Engineer: The target is a SnoaL-like polyketide cyclase from Chitinophaga: MNKEIVKRFNEAFLEKGDLQAFDEIISPDFINHTAMPGISKGKDGILQLYRDVIQPALPDLRIEIYDMIAEGDTVVTRKAIIGTLHAPFMGMPGNGQQVIIPTIDIVKLKDGKYMEHWAERHIQQASI

The starting binder is an antibody Fv, numbered sequentially along each chain: VH: EVKLVESGGDLVKPGGSLKLSCAASGFTFSNYAMSWVRQTPDKRLEWVATIYQNSKITYYPDSVKGRFTISRDNAKNTLYLQIDSLKSEDTAIYFCARDKNNTVMDYWGQGTSVTVSS VL: DIVMTQSPATLSVTPGDRVSLSCRASQTVGMWLHWYQQKSHESPRLLIKFVSESASGIPSRFSGSGSGSDFTLSINSVEPEDVGVYYCQNRRPSSGTFGGGTKLEIK

Predicted structure:
């Protein structure tokens, strides 16, 4: 159940930009604990980050999920963000190179909605 | 004030070549991707080329790939479109467009007319 | 290849009417859907971006909605200056497919 919701967020929203999936999955009370400086920790901040930062930098972004571990209301996902880097992103210059960005994120859900999120990324895997 | 001015449209014969230009002003040209979109006589709009800020990344639809070459000179704030092996179906008004982050064409020029006729 | 289908092809209305223009994609396009207005003898003008966000300087009578593959541009009270052709576009790095357009006319 919770794993399928996390999979849908990655496939429908992150890969395809499906705003309906975003609105259904992200709680109005959502908190992103690892939000970048200058980005809202709330629901609007995730959309701002995705549309104004991630997608311009990685317009062909795909997600490969390697592991998903669920316990109670918590889902941990080990994945990679994969794409062609078109603009500067997380200290990497955007020169049209292929990048793989290993990511581990943690989501807490309630009633099938994202309530809290943490993520760590391994930036050094990217090509310069 | 953002301003895009296309030029270089002409009447040309099939098999010929033509180079279009777009002069940009009112914004930092080198910070934006740029695109060409054409409008055929039946009023259909067709995207035909995009070039990123650093000139290293370009995209074309299959219909023009190999015949169209987009380029830019950031020092001159100018976008170009080289059109080779012209065909009658290339007859159109060619617009240059500012392509904010390659996600939306937020500003368009007035267009330049290309007619391919025997 | 994504096909963008707009309907109706022509819409004849009276000033003050509320109208809706339809755009359907052959597959899911997400938020990467924009609307442009082209008046006679002018270049296209960005009207609505990312499904529902107004571009700068666009009157509030214009609004966008929809999701997935079905999208609508609404004009809640048509004015005479709104005459023109309206295009939807799916914009991705390797594609920029436009619909065939809806011509808006005043009776």
């Amino acid at each position: 159940m919770n794993k399928e919701i996390v999979k849908r967020f990655n496939e429908a929203f992150l890969e395809k930009g499906d705003l309906q999936a975003f609105d259904e999955i992200i709680s109005p009370d959502f908190i992103n604990h690892t939000a970048m400086p200058g980005i809202s920790k709330g629901k609007d901040g995730i959309l701002q980050l995705y549309r104004d930062v991630i997608q311009p930098a990685l317009p062909d972004l795909r997600i490969e999920i390697y592991d998903m571990i669920a316990e109670g209301d918590t889902v941990v996902t080990r994945k990679a963000i994969i794409g062609t880097l078109h603009a500067p992103f997380m200290g990497m210059p955007g020169n049209g190179q292929q990048v793989i960005i290993p990511t581990i994120d943690i989501v807490k859900l309630k009633d099938g909605k994202y309530m809290e999120h943490w993520a760590e990324r391994h930036i050094q895997q990217a090509s310069i | 004030e953002v301003k895009l001015v296309e030029s270089g449209g002409d009447l040309v014969k099939p098999g010929g070549s033509l180079k279009l230009s777009c002069a940009a002003s009112g914004f930092t040209f080198s910070n934006y991707a740029m695109s060409w979109v054409r409008q055929t006589p039946d009023k259909r709009l067709e995207w035909v080329a995009t070039i990123y800020q650093n000139s290293k990344i370009t995209y074309y639809p299959d219909s023009v790939k190999g015949r169209f070459t987009i380029s830019r000179d950031n020092a001159k704030n100018t976008l170009y479109l080289q059109i080779d092996s012209l065909k009658s179906e290339d007859t159109a008004i060619y617009f240059c467009a500012r392509d904010k982050n390659n996600t939306v064409m937020d500003y368009w020029g007035q267009g330049t007319s290309v007619t391919v006729s025997s | 290849d994504i096909v963008m289908t707009q309907s109706p092809a022509t819409l004849s209305v009276t000033p003050g009417d509320r109208v809706s223009l339809s755009c359907r994609a052959s597959q899911t396009v997400g938020m990467w859907l924009h609307w442009y207005q082209q008046k006679s003898h002018e270049s296209p003008r960005l009207l609505i971006k990312f499904v529902s966000e107004s571009a700068s300087g666009i009157p509030s009578r214009f609004s966008g909605s929809g999701s997935g593959s079905d999208f609508t541009l609404s004009i809640n009270s048509v004015e005479p200056e709104d005459v023109g052709v309206y295009y939807c576009q799916n914009r991705r790095p390797s594609s920029g497919t436009f619909g065939g357009g809806t011509k808006l006319e005043i009776k």

How does it sit?

Analyst: Every structure and binding effect here is computed, not measured. Heavy Tyr52 and Tyr59 hydrogen-bond to target His86, with heavy Ile57 alongside. Light Met31 lies among target Gly17, Leu19, Tyr50 and Arg51, making a backbone hydrogen bond with that glycine. Light Glu53 forms a salt bridge with target Arg51, and light Ser67 hydrogen-bonds to target Gln20.

Engineer: What happens with heavy I57F and light P93I?

Analyst: Heavy Ile57 touches target His86 and Gly96, and light Pro93 meets target Pro59. The mutant scores far below its parent, the best design so far, and is dropped. It has no reliable pose. Larger side chains may crowd these contacts, but neither substitution can be singled out.

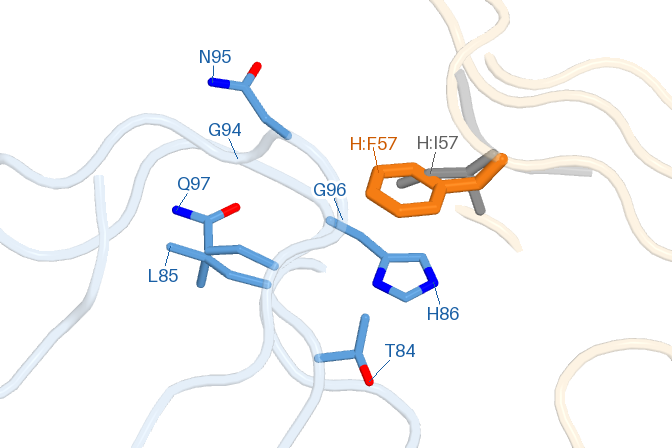
Heavy I57F overlaid on the parent's pose, with the old side chain gray, the new one orange and target residues, including His86 and Gly96, blue. Here and below, any dashes link polar atoms that lie close in one sampled model; only those that persist from model to model count as bonds in the text.

Engineer: And light G30K with light W32S?

Analyst: Light Gly30 grazes target Lys16, Gly17 and Asp18, while light Trp32 rests against target Tyr50 and Gln55. This is a much poorer predicted binder, with uncertain placement. Losing the broad ring or putting lysine near target Lys16 could be responsible.

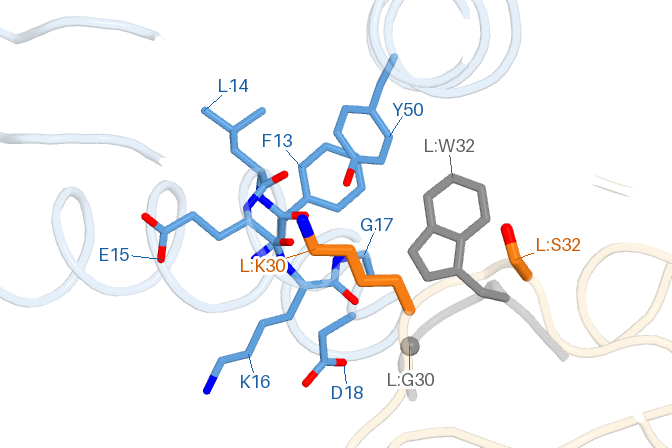
Light G30K and W32S overlaid on the parent's pose near target Lys16, Gly17 and Tyr50.

Engineer: What about heavy N101S with light F50W?

Analyst: Heavy Asn101 contacts target Pro56, and light Phe50 lies against target Arg51. The pair is inferior by the score, so the parent stays. Without a dependable pose, I can only suggest a lost contact or an oversized ring.

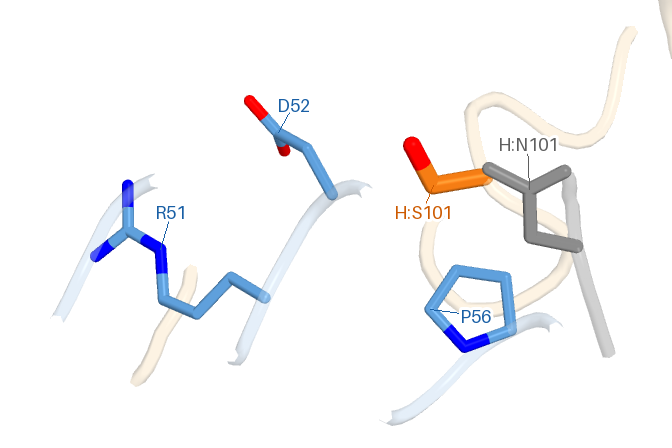
Heavy N101S with target Arg51, Asp52 and Pro56.

Engineer: How does light V51I fare?

Analyst: Light Val51 has no consistent target contact. The substitution is predicted to stabilize the complex and is carried forward. Isoleucine just brushes target Leu19, and target Lys16 now meets light Trp32 instead of light Thr28. The extra carbon may improve the nonpolar fit.

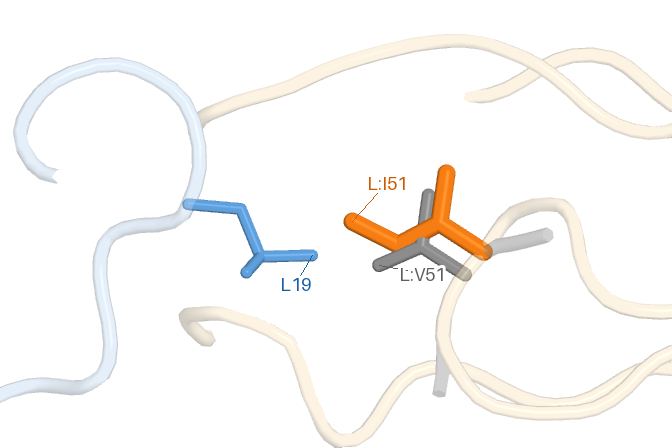
Light V51I beside target Leu19.

Engineer: What do heavy N101L and light P93R do together?

Analyst: The old residues touch target Pro56 and Pro59, respectively. The mutant is far inferior to the new parent by the score and is discarded. Its pose is unresolved, so contacts cannot show which substitution matters.

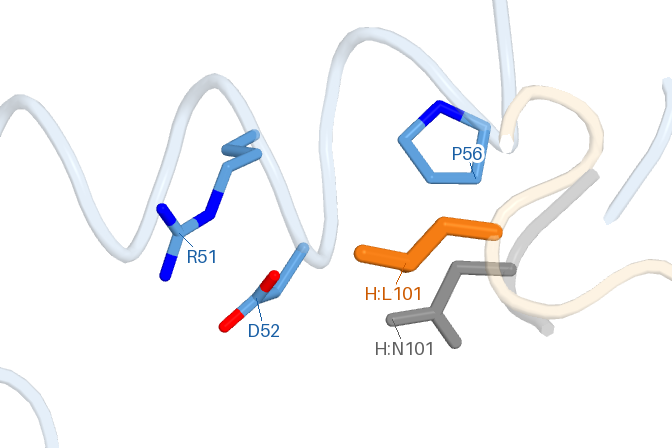
Heavy N101L overlaid on the parent's pose near target Asp52 and Pro56.

Engineer: And heavy Y52G with light F50A?

Analyst: Heavy Tyr52 leans on target His86, and light Phe50 on target Arg51. Removing both rings is predicted to destabilize the complex greatly, so both stay. No trustworthy pose emerges, plausibly because packing is stripped from two separate patches.

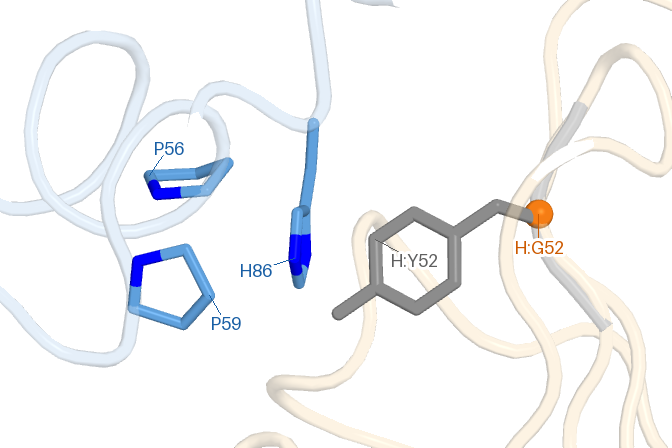
Heavy Y52G overlaid on the parent's pose near target Pro56, Pro59 and His86.

Engineer: What about light W32R alone?

Analyst: In this parent, light Trp32 spans target Lys16, Gly17, Tyr50 and Gln55. The mutant scores far below it and cannot be placed reliably. Arginine probably fails to replace the ring's surface, and its charge may repel target Lys16.

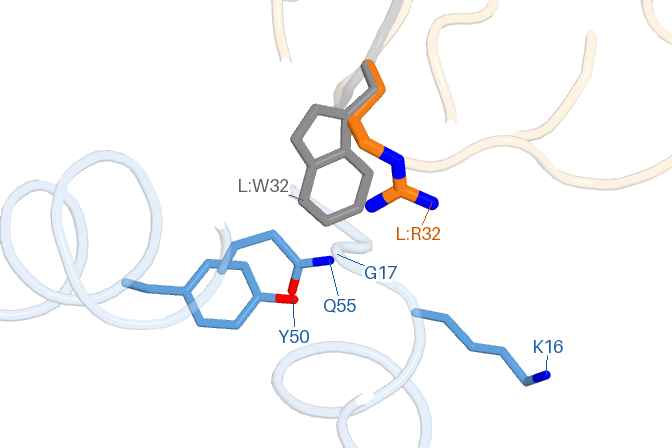
Light W32R overlaid on the parent's pose among target Lys16, Gly17, Tyr50 and Gln55.

Engineer: How about heavy T58K with heavy N101S?

Analyst: Heavy Thr58 makes no lasting target contact, and heavy Asn101 touches target Pro56. This is a better predicted binder and becomes the parent. Serine keeps the proline contact, the new lysine finds no steady partner, and heavy Lys56 now reaches target Asn95. The loop may settle differently, though neither substitution is isolated. Serine's acceptance here hints that light F50W was the earlier problem, but the backgrounds differ.

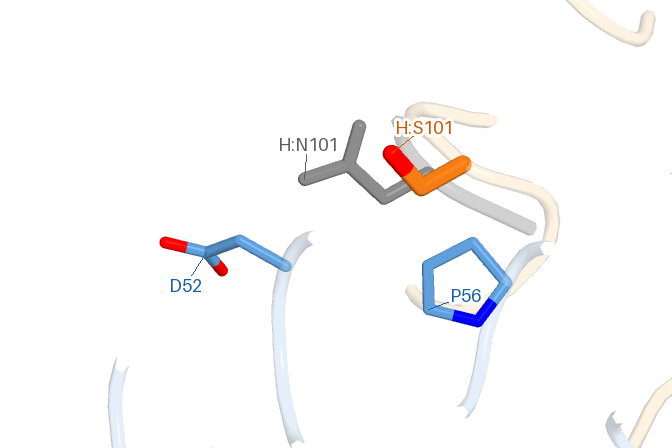
Heavy N101S with target Asp52 and Pro56.

Engineer: What comes of light P93R with light S94N?

Analyst: Light Pro93 sits against target Pro59, while light Ser94 has no regular target partner. The mutant scores above the parent, and both substitutions are kept. Light Arg93 lies against target Asp60 and hydrogen-bonds to the backbone of target Leu61, while light Asn94 takes over the proline contact. Light Arg92 shifts its hydrogen bond from the backbone of target Pro59 to that of Glu15. Arginine plausibly suits this acidic patch, although P93R also appeared in the discarded pair with heavy N101L, so context seems to matter.

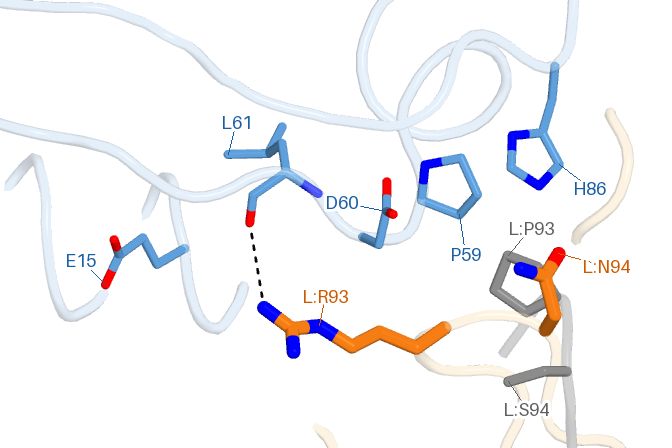
Light P93R and S94N near target Glu15, Pro59, Asp60 and Leu61, with the old binder overlaid on the new pose.

Engineer: And light W32Y?

Analyst: Light Trp32 now contacts target Tyr50, Arg51 and Gln55. Tyrosine makes a far poorer predicted binder, with no convincing pose, so tryptophan stays. Together with the serine and arginine mutants, this suggests the site needs the large double ring.

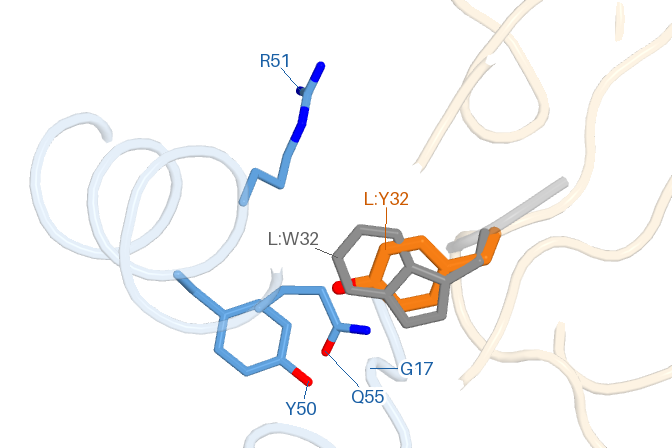
Light W32Y with target Gly17, Tyr50, Arg51 and Gln55.

Engineer: What does heavy D99S do?

Analyst: Heavy Asp99 has no persistent contact with the target. The mutant is superior by the score and becomes the parent. Serine has none either, so contacts do not explain the gain. Removing a charge at the base of CDR-H3 might help indirectly.

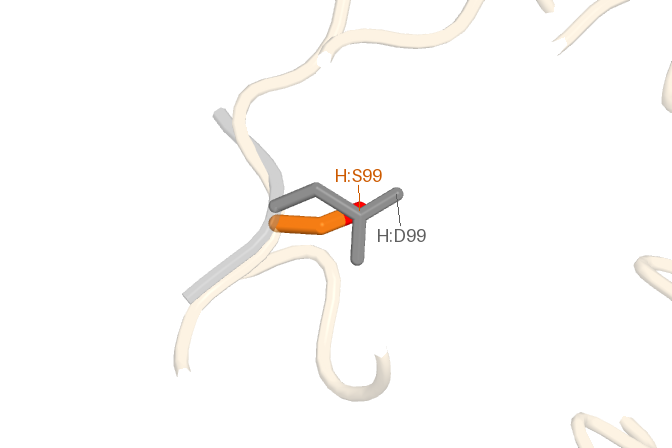
Heavy D99S, with no target residue close enough to draw.

Engineer: How does light R92K compare?

Analyst: Light Arg92 hydrogen-bonds to the backbone of target Glu15 and touches target Lys16. The substitution is predicted to destabilize the complex and is dropped. Lysine holds no steady contact. Light Arg93 gains packing with target Pro59 but loses its bond to target Leu61, and light Ser67 loses its bond to target Gln20. Arginine's reach and hydrogen-bonding geometry apparently matter beyond its charge.

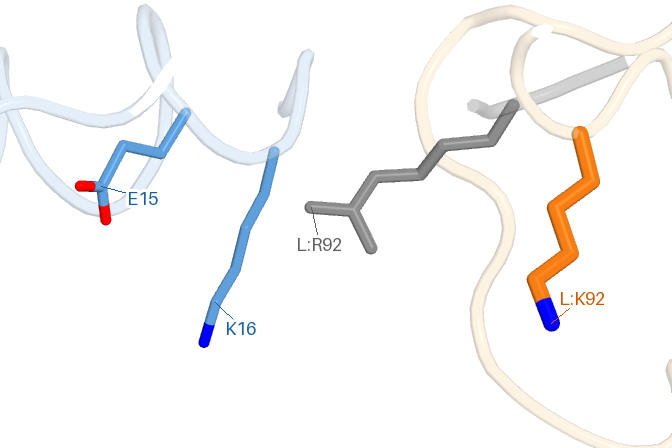
Light R92K with target Glu15 and Lys16.

Engineer: What about light N94V?

Analyst: Light Asn94 rests on target Pro59. The mutant scores below the parent, which stays. Valine keeps that contact, but light Arg93 moves its hydrogen bond from the backbone of target Leu61 to that of Asp60. Branching close to the backbone may reshape the loop.

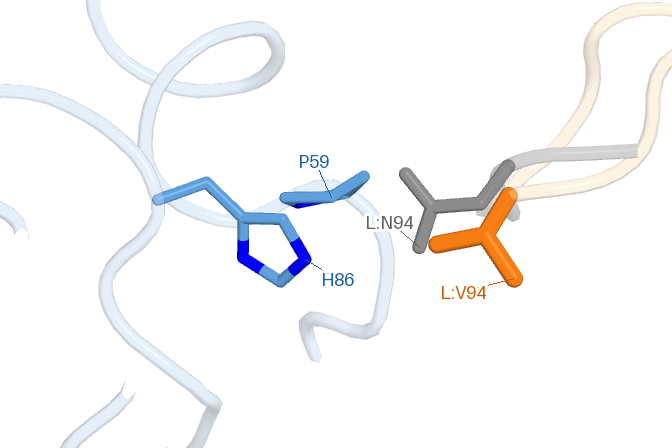
Light N94V with target Pro59 and His86.

Engineer: And heavy I57T?

Analyst: Heavy Ile57 nestles against target His86, Asn95 and Gly96. Threonine is far inferior by the score. It keeps only the histidine contact, and heavy Asn54 loses hydrogen bonds to target Asn95 and the backbone of target Gly94. Isoleucine's nonpolar shape probably seats this loop, consistent with the paired phenylalanine mutant.

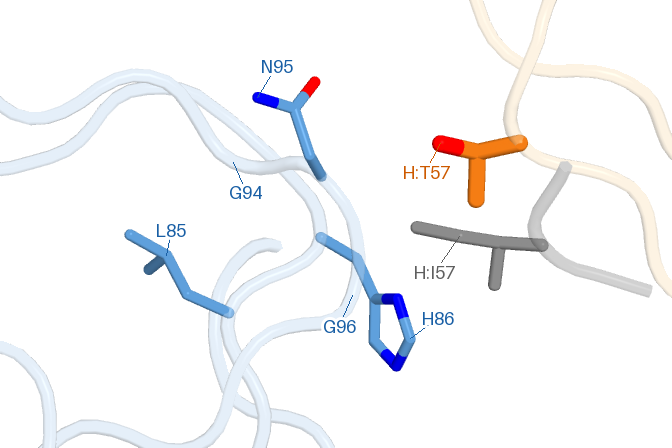
Heavy I57T with target His86, Gly94, Asn95 and Gly96.

Engineer: Which design is best overall?

Analyst: The one carrying heavy T58K, D99S and N101S with light V51I, P93R and S94N. It is a far better predicted binder than the start, with a confidently modeled interface: VH: EVKLVESGGDLVKPGGSLKLSCAASGFTFSNYAMSWVRQTPDKRLEWVATIYQNSKIKYYPDSVKGRFTISRDNAKNTLYLQIDSLKSEDTAIYFCARSKSNTVMDYWGQGTSVTVSS VL: DIVMTQSPATLSVTPGDRVSLSCRASQTVGMWLHWYQQKSHESPRLLIKFISESASGIPSRFSGSGSGSDFTLSINSVEPEDVGVYYCQNRRRNSGTFGGGTKLEIK

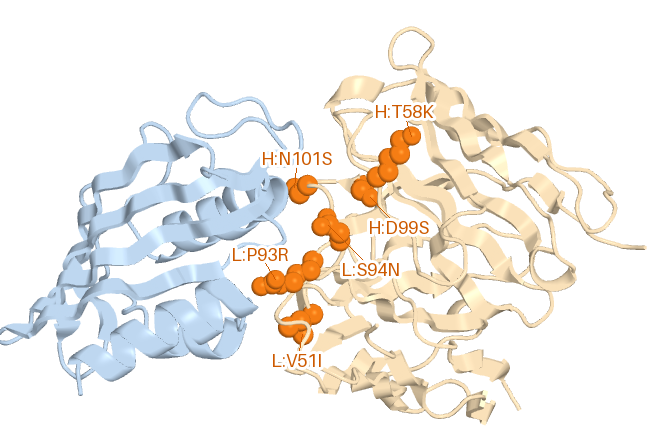
The final complex, with the target pale blue, the binder pale orange and side chains that differ from the start as orange spheres.

Engineer: What does this target want from a binder?

Analyst: The predictions favor tryptophan at light 32 against target Tyr50 and Gln55, and isoleucine at heavy 57 against target His86, Asn95 and Gly96. They favor arginine at light 92 and the light Arg93–Asn94 pair, which together bond to the target's backbone and cover its Pro59. Light Ile51 and heavy Ser99 help with little or no direct contact, and heavy Lys58 and Ser101 help as a pair.

The modeled interface also rests on heavy Tyr52 and Tyr59 around target His86, hydrogen bonds from heavy Asn54 and Asn102, nonpolar light Met31, and light Phe50 and Glu53 at target Arg51, though none is varied alone. The predictions argue against replacing light Trp32, making heavy 57 smaller and polar, putting valine at light 94, or removing the heavy Tyr52 and light Phe50 rings together. Even lysine for light Arg92 is disfavored, suggesting that shape matters here as well as chemical class.